A phenylalanine on a strand was the landmark of this site on an Actinomycetes nucleotidyltransferase. Together with two more phenylalanines and nearby aliphatic residues, it formed a hydrophobic patch spanning strands and helices, with polar loop residues alongside.

The target, possibly one domain of the protein: MFQELLSLELPTADFVIAGSGPMLAHGIKPEIGDLDIVARGAAWKKAISLGEPVPAPLGYVEHVLFFSGNVEVLNGWFAYSVDELIEEADVFSGLNFSPLKRVLEWKTQLARKKDRADIEAIHRYLRTRT

The starting binder, a 125-residue nanobody: DVQLVESGGGLVQPGGSLRLSCAASGRTLSYYTTGWFRQAPGKAREFVVAIDFIGDTKDAVSLEGRFTISRDNAKNTVYLQINSLRPEDTAVYYCASRPGSLEHGEYSESNYDYWGQGTLVTVSS

Folding the sequences together gives this model.
Amino acid sequence: MFQELLSLELPTADFVIAGSGPMLAHGIKPEIGDLDIVARGAAWKKAISLGEPVPAPLGYVEHVLFFSGNVEVLNGWFAYSVDELIEEADVFSGLNFSPLKRVLEWKTQLARKKDRADIEAIHRYLRTRT
Amino acid sequence: DVQLVESGGGLVQPGGSLRLSCAASGRTLSYYTTGWFRQAPGKAREFVVAIDFIGDTKDAVSLEGRFTISRDNAKNTVYLQINSLRPEDTAVYYCASRPGSLEHGEYSESNYDYWGQGTLVTVSS
């Protein structure tokens, strides 16, 4: 999935990897189903030049799906400021990832069965680091 | 758990090339940081090269780019290509891995969770 993301040549300063992506970077989760890319400015403009933007379930948010849904690029994420998500990001291998604190917030809000397991895994990981 | 098995070691002449394989089982290495280390007779084990969880590579500067790592996710295998072999490259070569990023820890063997048993490379003098 990361090589597919990189092939889009999105300006890395203008997106952040959200969803479960930060769990991969920390080694908490060995696999995920897709990459959720929250983009602004030139990164969003590039994405919509490569694919068709359509309304996403989150209301004012549009998304573009690439590579059979392996990479999803969105112009917003819940009620968060995209600028703030990018500014607060942790950097792994030159890519912006949301902090685990934020991952906990949106998984708690989603409250799906799979999110409860992920929340527990993040808490377990954080306990071993304090 | 991940199990790692190195192969491809053997006797080679100076100036030759060799490709080592690190076959993984138990879990895919797609989002693992995987590295190669080596231990020459009578010396400490040292870092050679790594490929991180997104596919970026880092090598030991002293090896002058003679060592190249790659990953084949379909075969769940990581490769070490060794070119322009020298007698000082004689060592046991080890594959090591862990999930996710090592941030600044690619060079330290203590940061890797899983290790192979090693494969011997002998370069004739």
């Amino acid at each position: 999935m990361f090589q597919e993301l990189l092939s889009l040549e999105l300006p890395t300063a203008d997106f952040v990897i959200a969803g479960s992506g930060p769990m991969l970077a920390h080694g908490i989760k060995p696999e995920i189903g897709d990459l959720d890319i929250v983009a602004r400015g030139a990164a969003w403009k590039k994405a919509i030049s490569l694919g068709e933007p359509v309304p996403a379930p989150l209301g004012y948010v549009e998304h573009v799906l690439f590579f059979s849904g392996n990479v999803e690029v969105l112009n917003g994420w819940f009620a968060y400021s995209v600028d703030e998500l990018i500014e607060e990001a942790d950097v792994f291998s030159g890519l912006n990832f949301s902090p685990l604190k934020r991952v906990l917030e949106w998984k708690t809000q989603l409250a799906r069965k799979k999110d409860r397991a992920d929340i527990e895994a993040i808490h377990r990981y954080l306990r071993t680091r304090t | 758990d991940v199990q790692l098995v190195e192969s491809g070691g053997g006797l080679v002449q100076p100036g030759g090339s060799l490709r080592l394989s690190c076959a993984a089982s138990g879990r895919t290495l797609s989002y693992y940081t995987t590295g190669w280390f080596r231990q020459a007779p009578g010396k400490a084990r040292e870092f050679v090269v790594a490929i991180d969880f997104i596919g970026d590579t880092k090598d030991a500067v002293s090896l002058e780019g003679r060592f190249t790592i790659s990953r084949d996710n379909a075969k769940n295998t990581v490769y070490l290509q060794i070119n322009s072999l020298r007698p000082e490259d004689t060592a046991v070569y080890y594959c090591a891995s862990r999930p996710g990023s090592l941030e600044h820890g690619e060079y330290s063997e203590s940061n890797y969770d899983y290790w192979g048993q090693g494969t011997l490379v002998t370069v004739s003098s």

All the structures and effects on binding described here were computed, and none was measured.

At the start, the binder's CDR2 covered the patch with F53 and I54, while its D52 hydrogen-bonded to target S93. From CDR1, Y31 lay against target F2 and L24, and CDR3 ran past target A25, G27 and F92. Each round made swaps in the best binder so far, the parent.

In the first round, under Y31H+G100L, predicted affinity fell sharply. Y31 had rested on target F2 and L24, and G100 in CDR3 had grazed target L24, A25 and G27. The variant could not be placed reliably. A smaller, more polar ring may have covered the patch poorly, or leucine may have lacked room where glycine fitted.

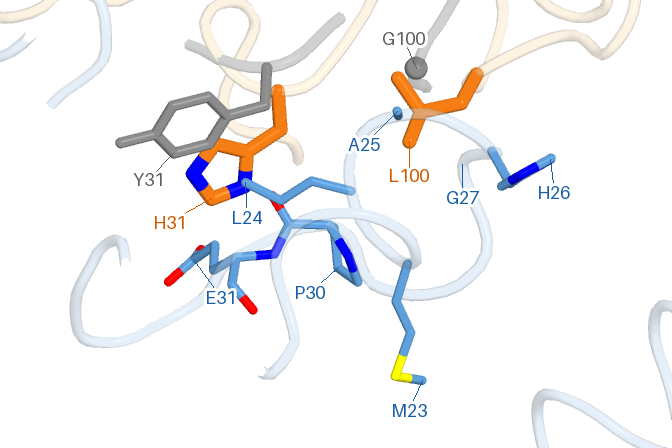
Y31H+G100L laid onto the parent's pose, with old side chains gray, new ones orange, and target residues including L24, A25 and G27 blue. Throughout, dashed lines are the polar contacts of just the one model drawn; the discussion ignores those that don't recur across predictions.

I54L+D56E, both in CDR2, made the nanobody a much worse predicted binder. I54 had nestled against target F2, S93 and L95, with a backbone hydrogen bond to Q3, whereas D56 only brushed target S93. No dependable binding geometry emerged. Leucine's different branching might have spoiled the fit, but the longer acid could also have contributed.

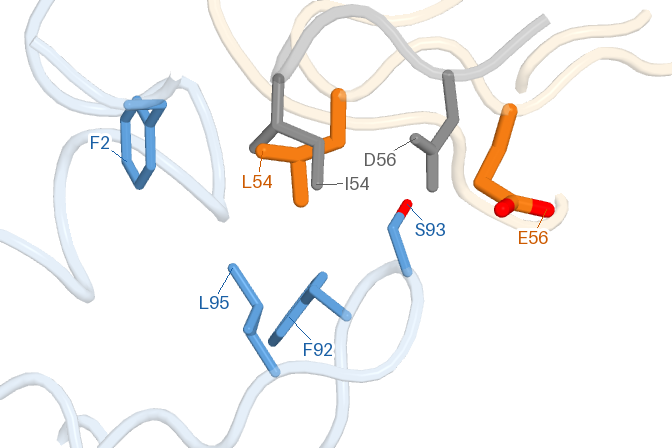
I54L+D56E beside target F2, F92, S93 and L95.

When Y31I+Y32M was introduced into the parent, modelled binding declined steeply. This stripped CDR1 of two aromatic rings, one lying on target F2 and L24 and the other just reaching target P30. Aliphatic replacements may not have reproduced those flat surfaces, although the complex was too uncertain to show new contacts.

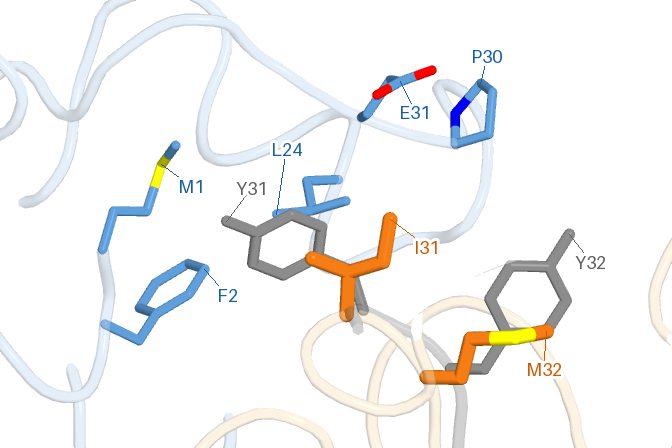
Y31I+Y32M with target F2, L24, P30 and E31.

With D56Q+P99T, the complex was expected to be far less stable. P99 in CDR3 had sat against target G27, while D56 had been marginal, and the variant found no convincing orientation. Proline both restrains a loop and offers a compact nonpolar surface, so its loss was a plausible cause, though not an isolated one.

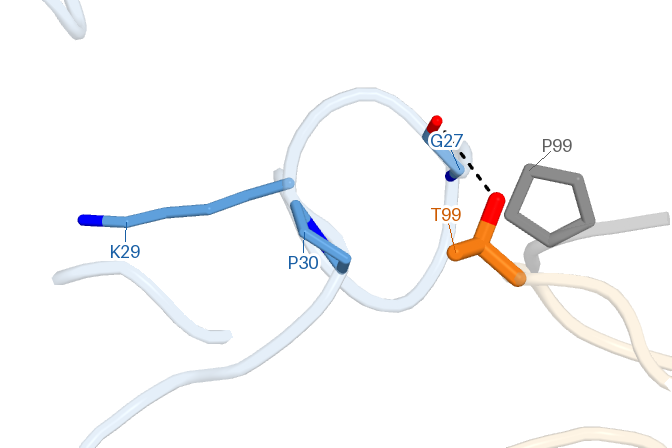
P99T near target G27, K29 and P30.

Under D56L alone, computed affinity moved upward, and this variant became the parent. Leucine skimmed target S93 just as aspartate had, but elsewhere binder Y31 gained packing against target E31. Removing a charge beside a hydrophobic patch may have made the surface cheaper to bury. The local contacts themselves did not explain the gain.

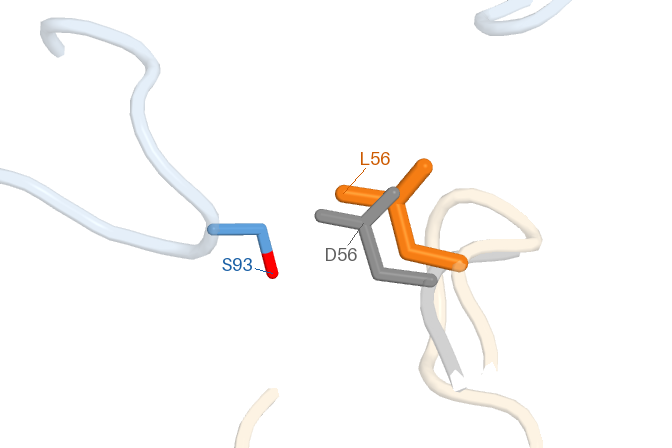
D56L next to target S93.

S101G made the nanobody bind better in the prediction, and it was carried forward with D56L. The serine in CDR3 had leaned on target F92 and shared a backbone-to-backbone hydrogen bond with target A25. Glycine kept the bond and gave up the packing. I would infer that the main chain mattered here, and that it settled more easily without a hydroxyl beside the aromatic ring. Binder E103 also came close to target D90, a pairing of like charges that did not prevent the improvement.

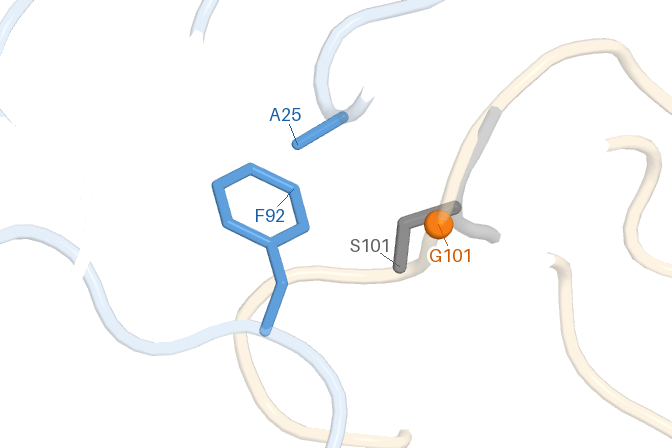
S101G with target A25 and F92.

When Y31D+G100F entered this new parent, predicted binding dropped heavily. An acid replaced the ring that had covered target F2 and L24, and a bulky ring replaced the glycine near target L24, A25 and G27. The binder's position became uncertain. Either swap could have done the damage, and, as in the first round, they could not be separated.

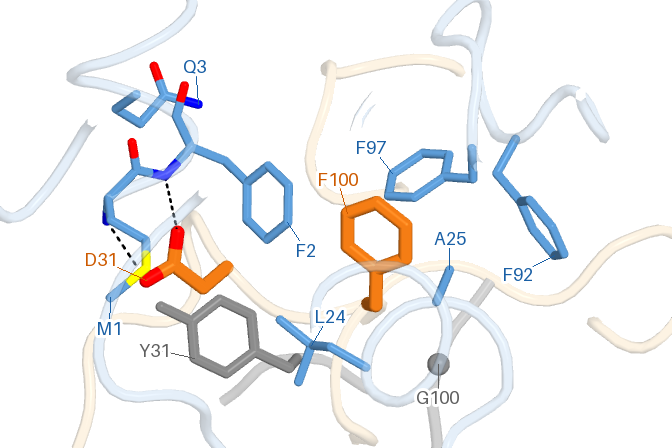
Y31D+G100F among target F2, L24, A25, F92 and F97.

Once the binder acquired I54W+E103M, the modelled complex was much less stable. Tryptophan retained isoleucine's contacts with target F2, S93 and L95, kept the backbone bond to Q3, and also reached L6. Methionine lay on target D90 and F92 as glutamate had, without the charge repulsion. Both looked harmless or helpful, so the contacts left this loss unexplained.

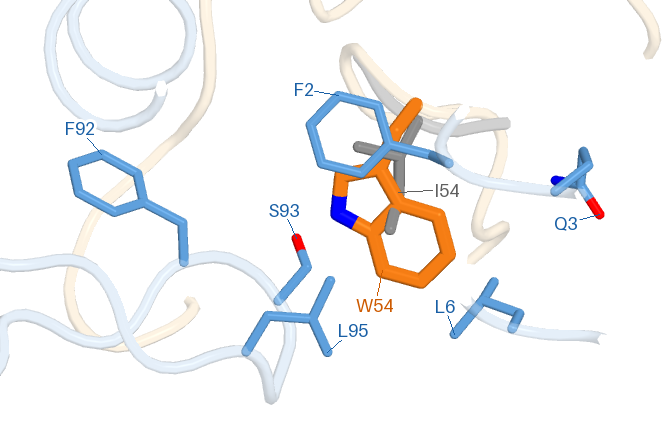
I54W against target F2, Q3, L6, S93 and L95.

Under F53G+G55L, expected affinity plunged. F53 had bridged the patch, touching target F2, A25, F92 and F97, while G55 scarcely met target Q3. No trustworthy arrangement remained. Deleting the ring presumably left a hydrophobic gap, and replacing the glycine may also have strained CDR2.

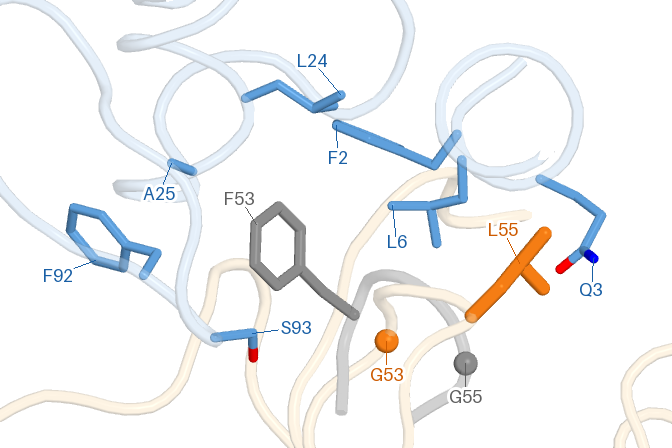
F53G+G55L with target F2, Q3, A25 and F92.

L56D+L102Y made for a far poorer predicted binder. L56 had lightly touched target L6 and S93, and L102 in CDR3 had glanced off target F92. Neither replacement held a consistent contact. Restoring the aspartate undid an earlier gain and probably accounted for some of the loss, leaving the tyrosine's share unknown.

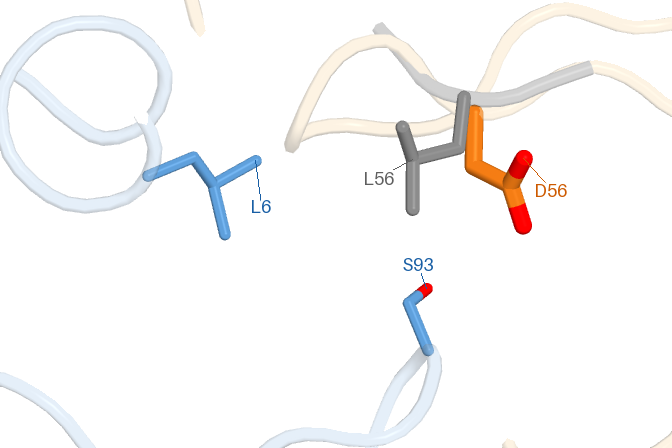
L56D near target L6 and S93.

When R98N was introduced into CDR3, computed binding declined, though less severely than in the preceding losses. Arginine had only just reached target H26, and asparagine made no lasting contact. Binder E103 also lost its close approach to target D90, which should have been a relief. The contacts thus offered little explanation, although the arginine may have helped to shape the loop.

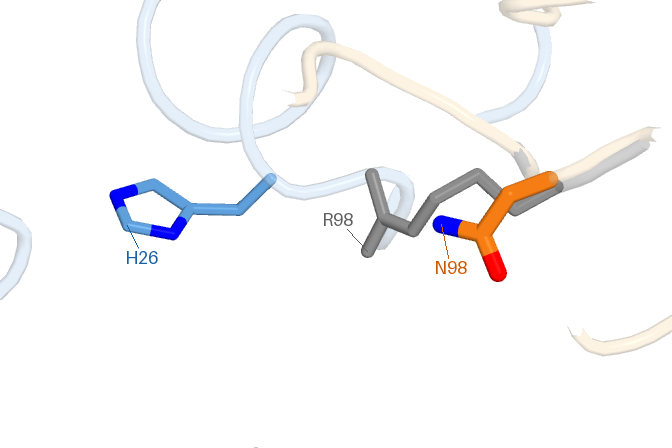
R98N beside target H26.

With G101L, the complex was predicted to be far less stable. Leucine preserved the backbone bond to target A25 and added packing on target A25, F92 and F97, while binder L56 settled against target S93. But binder F53 lost its hold on those same A25, F92 and F97. The leucine apparently displaced the ring from a surface that suited it better. This fitted the order at position 101, where glycine beat serine and leucine fell well below glycine.

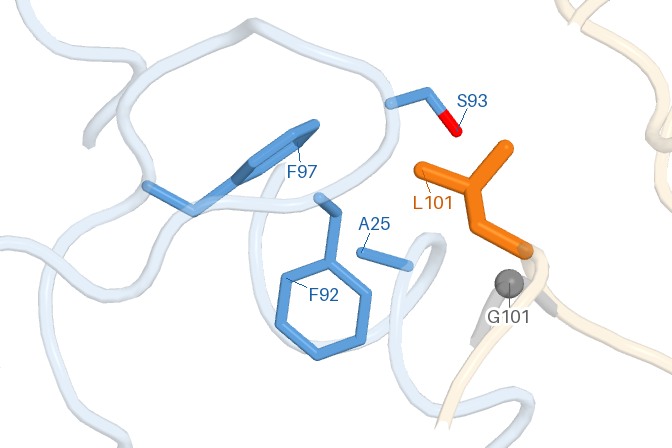
G101L with target A25, F92, S93 and F97.

Under I54T, modelled affinity moved a long way down. Threonine still met target F2, but lost the packing on S93 and L95 and the backbone bond to Q3. New packing of binder L56 on target S93 did not compensate. Since threonine kept isoleucine's beta branching, the missing ingredient was probably hydrophobic bulk.

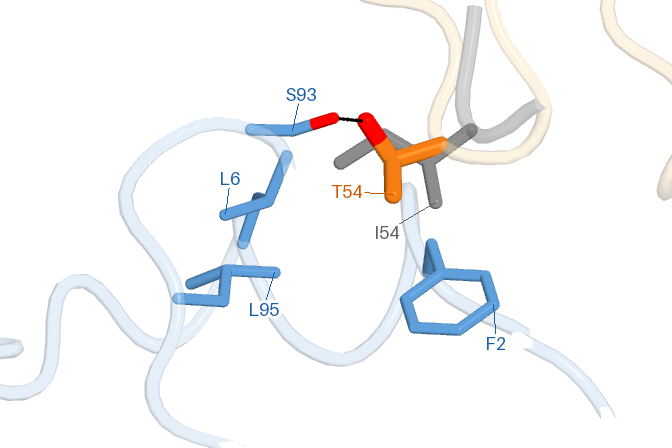
I54T with target F2, L6, S93 and L95.

F53M made the nanobody bind much worse in the calculation. Phenylalanine had engaged target F2, A25, F92 and F97, whereas with methionine the binder had no well-defined seat. This single swap suggested that hydrophobicity alone was insufficient, and that the target's aromatic cluster favored a broad, rigid ring over a flexible chain.

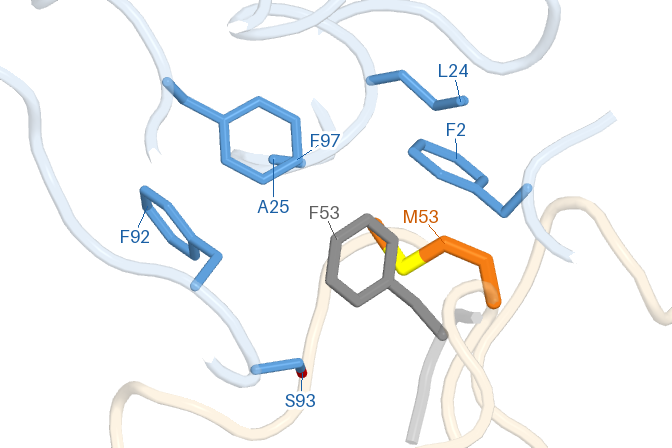
F53M among target F2, A25, F92 and F97.

When Y31S+P99K was put into the parent, predicted binding weakened greatly. Serine traded tyrosine's packing on target F2 and L24 for a hydrogen bond to the backbone of target P30. Lysine still lay against target G27, and binder L56 gained packing on target L6. The new contacts seemingly could not repay the lost aromatic surface, the lost proline rigidity, or both.

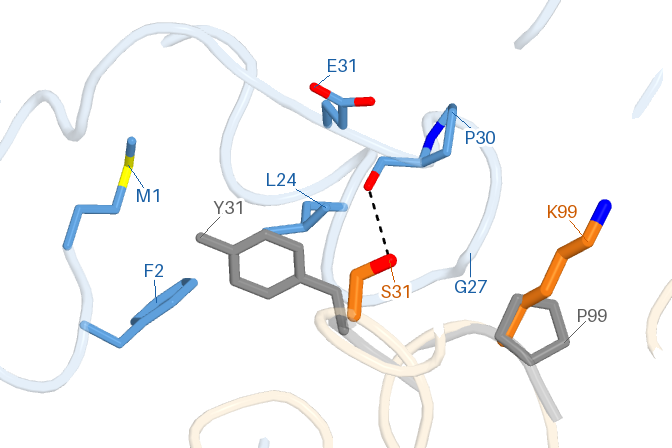
Y31S+P99K with target F2, L24, G27 and P30.

With G55A+L102I, the complex was expected to be more stable, and both swaps were kept. Alanine only grazed target Q3, as glycine had, and isoleucine stayed as marginal to target F92 as leucine. These conservative changes may have steadied the loops, but the contacts did not account for the gain, and neither swap could be credited alone.

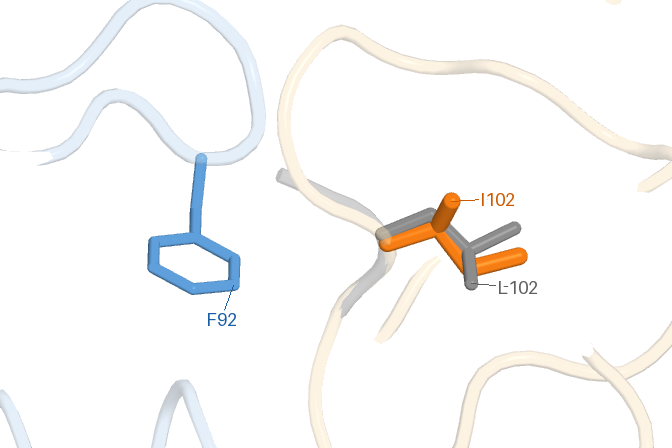
L102I beside target F92.

The best design overall carried G55A+D56L+S101G+L102I. It was predicted to bind far better than the starting nanobody, and its interface was modelled with confidence.

Its sequence: DVQLVESGGGLVQPGGSLRLSCAASGRTLSYYTTGWFRQAPGKAREFVVAIDFIALTKDAVSLEGRFTISRDNAKNTVYLQINSLRPEDTAVYYCASRPGGIEHGEYSESNYDYWGQGTLVTVSS

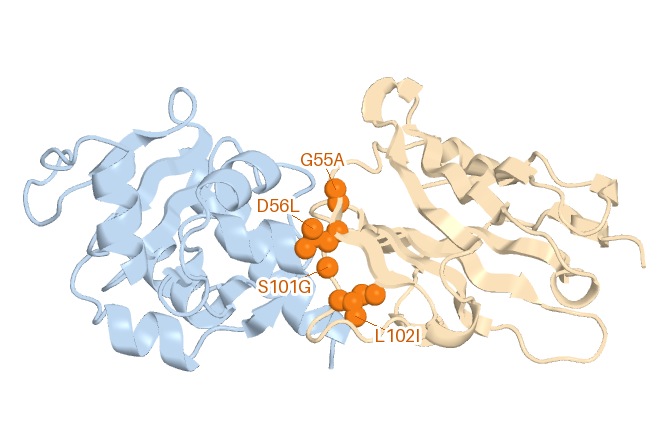
The whole final complex, with the target pale blue, the binder pale orange, and side chains that differ from the start as orange spheres.

Taken together, the predictions favored keeping the binder's hydrophobic core and adjusting its edges. That core was an aromatic F53 on target A25, F92 and F97, and a branched, nonpolar I54 on target F2 and S93. Y31 on target F2, L24 and E31, and P99 on target G27, also seemed worth keeping, although they were only changed in pairs. Hydrogen bonds tied binder D52 to target S93 and, through the backbone, binder I54, G101 and H104 to target Q3, A25 and V91, respectively.

Around that core, the predictions preferred glycine at binder position 101, leucine over aspartate at 56, and A55 together with I102. They also favored arginine over asparagine at 98, and tolerated binder R98 near target R129 and binder E103 near target D90 despite the like charges. The things to avoid were losing the ring at 53, a small polar residue at 54, and bulk at 101 that competed with F53, with bulk at 100 suspect on paired evidence only.